Client: The target is a Ruminococcus relaxase/mobilisation nuclease domain-containing protein: MEILKVIHHTQGGEKYRYTAPRYALDERKVMWQCFGVQLFDPIAIYQQMRIVSDFWGNTGKNTIFHFVISFSKEKVKDAFTAMRFTKEIFDYLLRYHQIVISIHKEDQGGSLYHAHVIMSTTNYLDGDLFEDKDENFFIIAQRIANATRSSCLLEILYSVGKTMQDTDKNQDENMNKKEGFKRIFSPQWE

The starting minibinder is: SDEELRARFREILARLLRVGDPAFLEVFLEAQEEAYKKEGGDSPKAKYLRFFLEEAQIFIRENFR

Consultant: Every structure and binding outcome here is computed, and none comes from measurement.

Client: Is the first step, L49D/F52Y, likely to harm binding?

Consultant: Yes, likely very harmful. In the binder's third helix, F52 rests against target F55 and L49 grazes it. The variant has no reliable pose. Added polarity may suit that aromatic surface poorly, but neither substitution can be blamed alone.

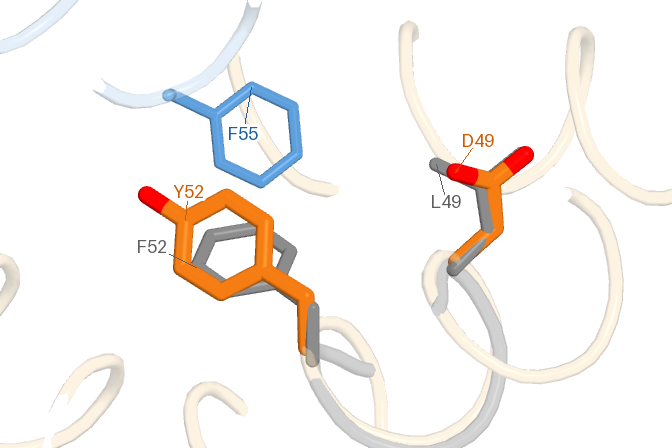
L49D/F52Y overlaid on the earlier pose near target F55, with old side chains gray, new ones orange and target residues blue. Each close-up shows one of several predicted models, with close polar atoms joined by dashes; a bond that most other predictions lack is treated as absent in the text.

Client: Choose a predicted label for F9I/Y48W: beneficial, detrimental or neutral.

Consultant: Detrimental. Binder F9, in the first helix, and Y48, in the third, both lie against target F55, and Y48 hydrogen-bonds to its backbone. The variant cannot be placed with confidence. Tryptophan's bulk may fit badly, though that is only an inference.

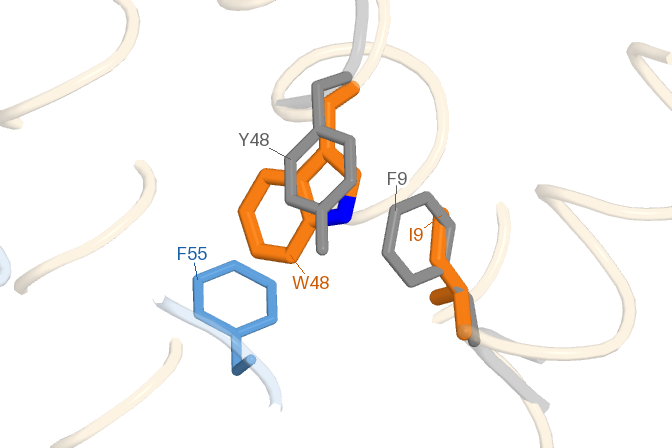
F9I/Y48W overlaid on the earlier pose near target F55.

Client: Tell me plainly whether R8H/F9S is expected to help or harm binding.

Consultant: It helps, and becomes the working design. Binder H8 only brushes target D54 and F55, losing arginine's hydrogen bond to the D54 backbone, while S9 gives up the contact with F55. However, binder I12 gains contact with target I51 and D54, and binder F28 with target V52. Smaller side chains may let the helices settle more snugly.

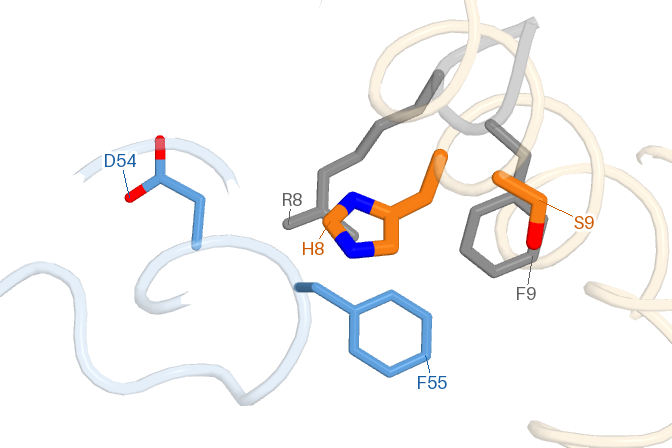
R8H/F9S beside target D54 and F55.

Client: Say what L49K/F52H does to the modelled interaction.

Consultant: It loosens it greatly, leaving no dependable pose. Binder L49 lightly touches target F55 and W56, and binder F52 sits against F55. Lysine and histidine are more polar, so perhaps this patch needs some hydrophobic cover.

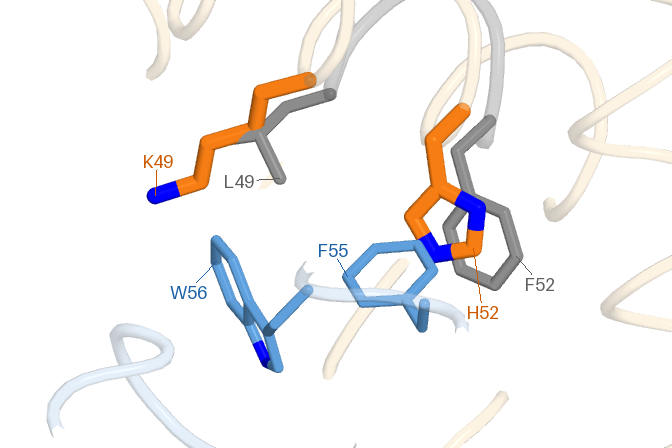
L49K/F52H overlaid on the earlier pose near target F55 and W56.

Client: Does V19M/Q32Y favour or disfavour predicted binding?

Consultant: It strongly disfavours it. Binder V19, in the first helix, skims target F40, Q48 and I51. Binder Q32, in the second, contacts target F55 and hydrogen-bonds to the backbone of target Y124. No convincing pose remains. Methionine might crowd its site, or a rigid tyrosine might miss that bond.

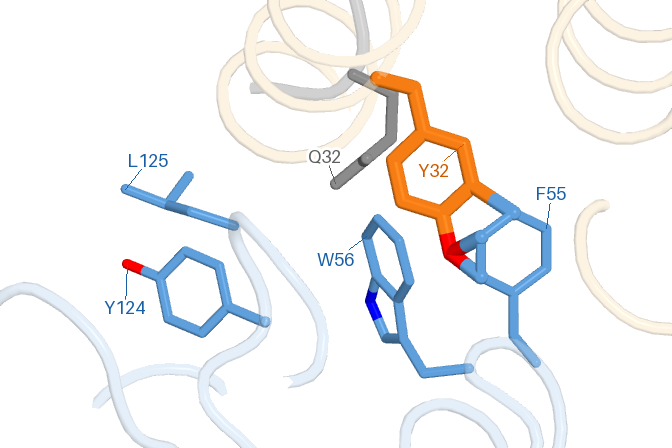
Q32Y near target F55, W56, Y124 and L125.

Client: Is A35G likely to be harmful?

Consultant: No, likely a large benefit, and it joins the working design. Binder A35, in the second helix, just grazes target L125, and glycine makes no steady contact. The contacts don't explain the gain. Removing the methyl group might allow a closer approach, although glycine usually costs helix stability.

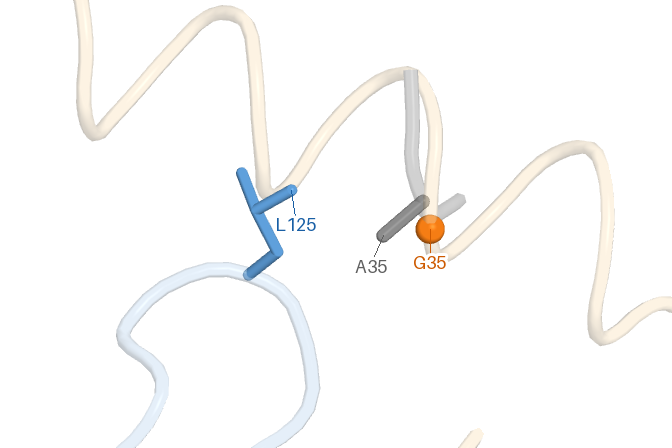
A35G beside target L125.

Client: Which predicted label fits V27W/Q32R?

Consultant: Beneficial, and both are carried forward. In the second helix, binder V27 hardly reaches target Y124, whereas tryptophan spreads across target G36, V52, Q98 and Y124. Binder R32 keeps glutamine's contact with target F55 and its bond to the Y124 backbone, but loses target W56. Elsewhere, binder H8 bonds to the backbone of target D54, and binder D21 to target Q48. The broad ring is a plausible source of the gain, though the substitutions come together.

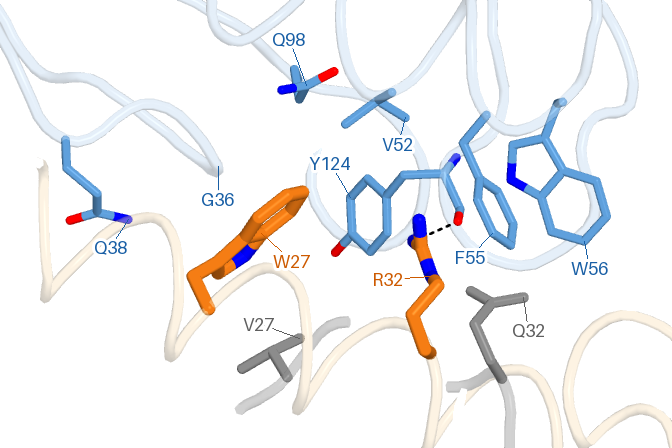
V27W/Q32R among target G36, V52, F55, Q98 and Y124.

Client: Should I expect I12V/K45R to help or harm?

Consultant: Neither, really, so the working design stands. Binder V12 keeps target F55 but loses D54. In the third helix, binder R45 loses target W56 but preserves lysine's salt bridge to target D128 and hydrogen bond to the backbone of target D126. Either positive side chain seems to suit this acidic loop.

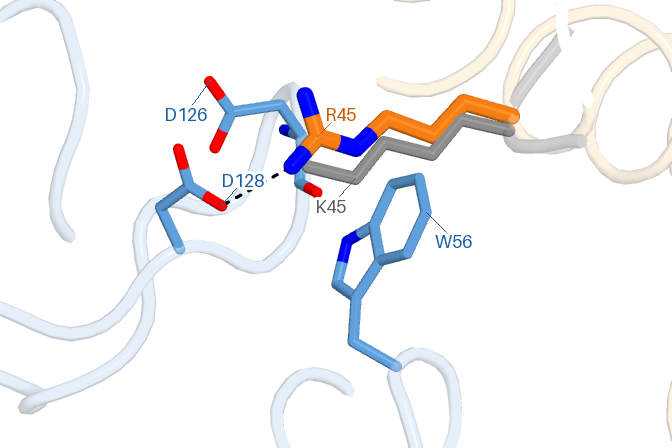
K45R beside target W56, D126 and D128.

Client: What does E34D/K38L do to the modelled interaction?

Consultant: Nothing notable; it holds, and the pair is not kept. Binder E34 leans on target L125, which the shorter aspartate only brushes. Binder K38 skims target Y96 and L125, and leucine skims just L125. These second-helix positions appear peripheral.

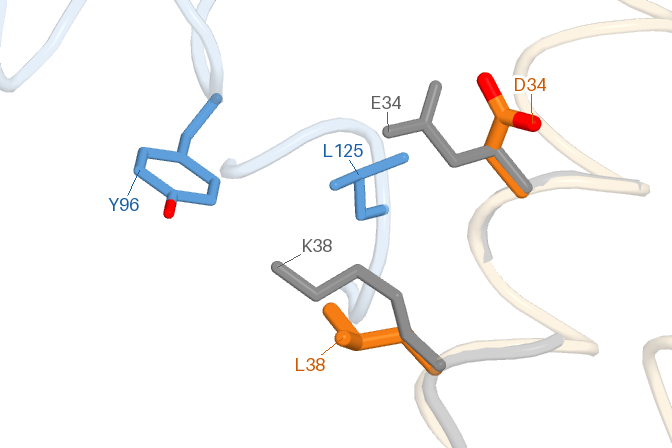
E34D/K38L near target Y96 and L125.

Client: Comment on whether L16I favours or disfavours predicted binding.

Consultant: It does neither, so L16 stays. Both side chains rest on target I51 from the binder's first helix, suggesting that either hydrophobic shape will serve.

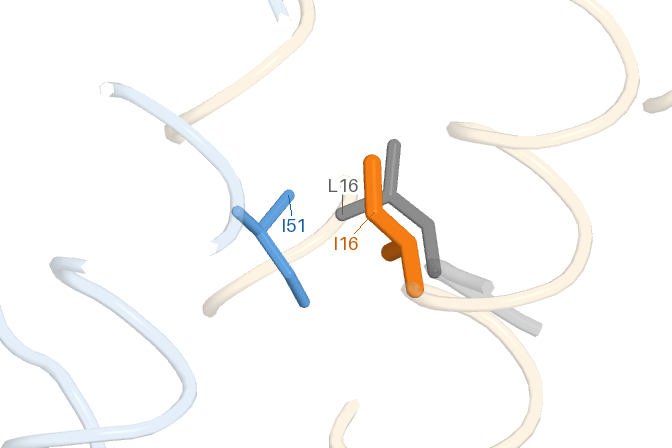
L16I beside target I51.

Client: Is R15F likely to harm binding?

Consultant: Yes, likely severely. Binder R15, in the first helix, lies along target I51 and D54 and forms a salt bridge with D54. Phenylalanine cannot pair with that charge, and the variant has no trustworthy pose. This lone substitution implicates the arginine directly, probably through its charge and flexible reach.

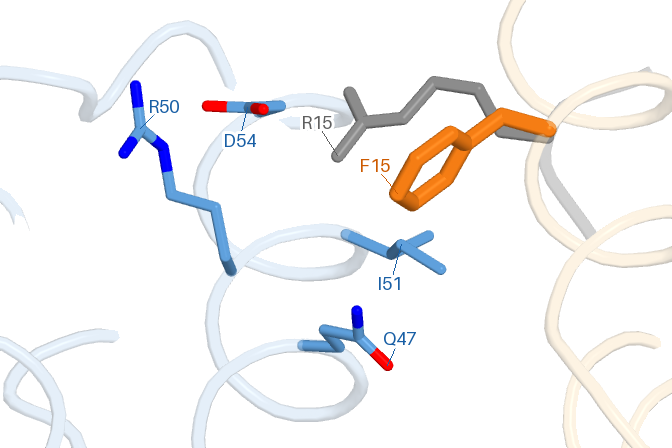
R15F overlaid on the earlier pose near target R50, I51 and D54.

Client: Choose a predicted label for R15F/F52T.

Consultant: Strongly detrimental, with no reliable pose. It removes both the salt bridge to target D54 and the binder ring that meets target F55. Since R15F is so damaging alone, this says little about position 52.

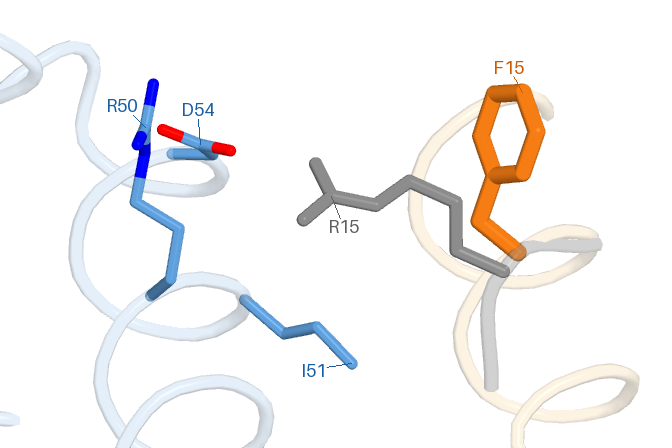
R15F overlaid on the earlier pose beside target R50, I51 and D54.

Client: Plainly, is Y48S/L49D expected to help or harm?

Consultant: Neither, really, and it is not adopted. Both original binder residues contact target F55 and W56. S48 keeps only F55, without tyrosine's backbone hydrogen bond, and D49 keeps only W56. Tolerance of L49D here points toward F52Y as the trouble in the first step, although the surrounding design has changed.

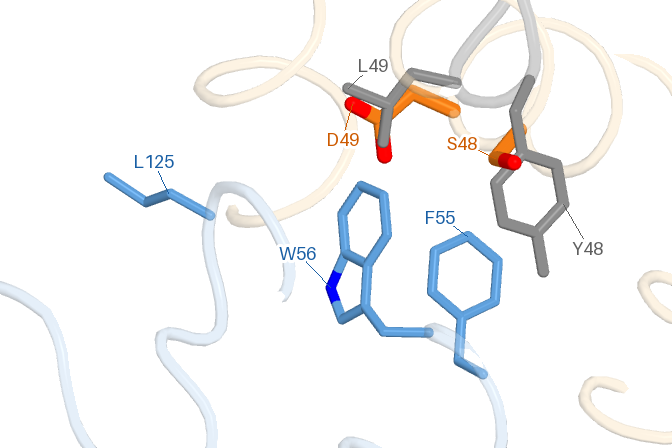
Y48S/L49D near target F55, W56 and L125.

Client: Say what W27N/A31M does to the modelled interaction.

Consultant: It loosens it, so the working design stays. Binder N27 hydrogen-bonds to target Y124 but gives up tryptophan's contacts with target G36, V52 and Q98. Binder M31 keeps alanine's contact with Y124 and adds target Y96. These additions apparently cannot replace the broad ring, though methionine could itself contribute to the loss.

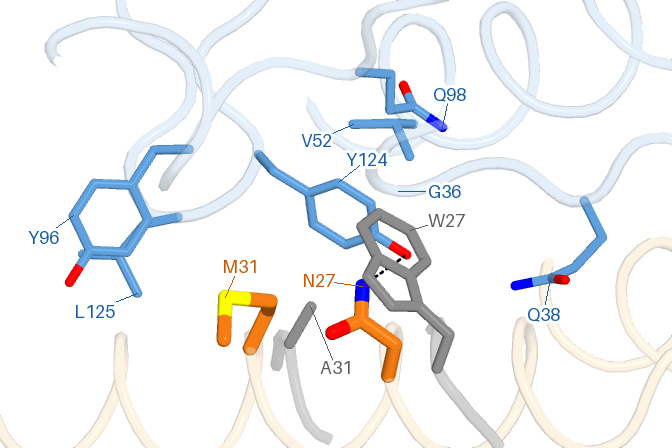
W27N/A31M among target G36, V52, Y96, Q98 and Y124.

Client: Does E34M/Y48E favour or disfavour predicted binding?

Consultant: It does neither, and is not kept. Binder M34 contacts target L125 as glutamate does. Binder E48 still meets target F55 but loses W56 and the backbone hydrogen bond, which again looks dispensable.

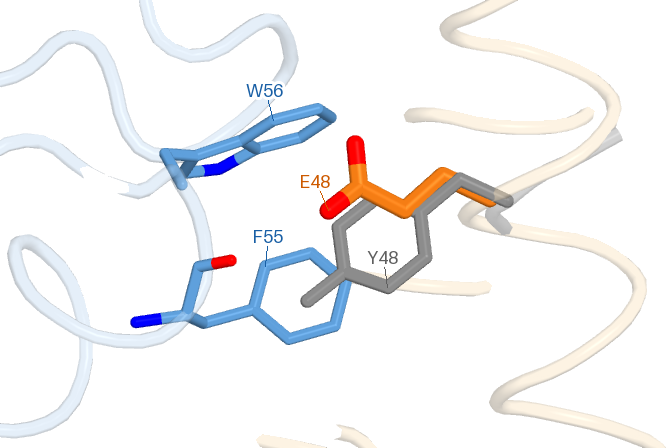
Y48E beside target F55 and W56.

Client: Which design is best overall?

Consultant: The one carrying R8H/F9S/V27W/Q32R/A35G, with a confidently modelled interface and far better predicted binding than the start: SDEELRAHSREILARLLRVGDPAFLEWFLEAREEGYKKEGGDSPKAKYLRFFLEEAQIFIRENFR

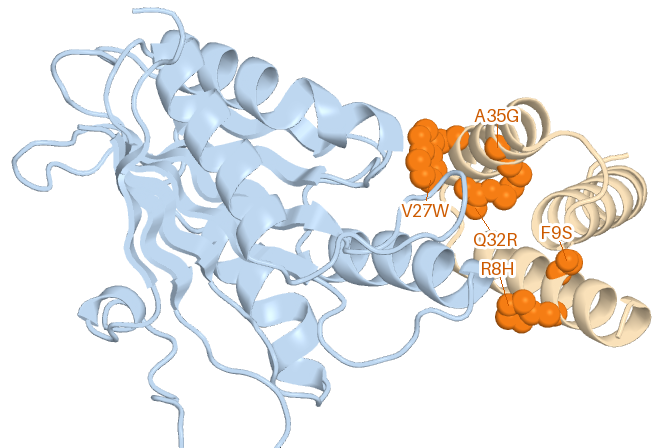
The final complex, with the target pale blue, the binder pale orange and side chains that differ from the start as orange spheres.

Client: What does this target want from a binder?

Consultant: The predictions favour hydrophobic cover for target I51, V52 and F55, supplied by binder I12, L16, F28 and F52, and a broad aromatic at binder 27 reaching target G36, V52, Q98 and Y124. Around these, they favour arginine at binder 15 against target D54, a flexible hydrogen-bond donor at 32 for the target's Y124 backbone, and lysine or arginine at 45 beside target D126 and D128.

They also favour glycine at binder 35 and the smaller histidine and serine pair at 8 and 9. Binder positions 34, 38, 48 and 49 accept some variation. The clearest thing to avoid is phenylalanine in place of R15. Replacing F52, shrinking W27, or adding bulk at 19 or 48 or a ring at 32 also looks risky, though each appears only alongside another substitution.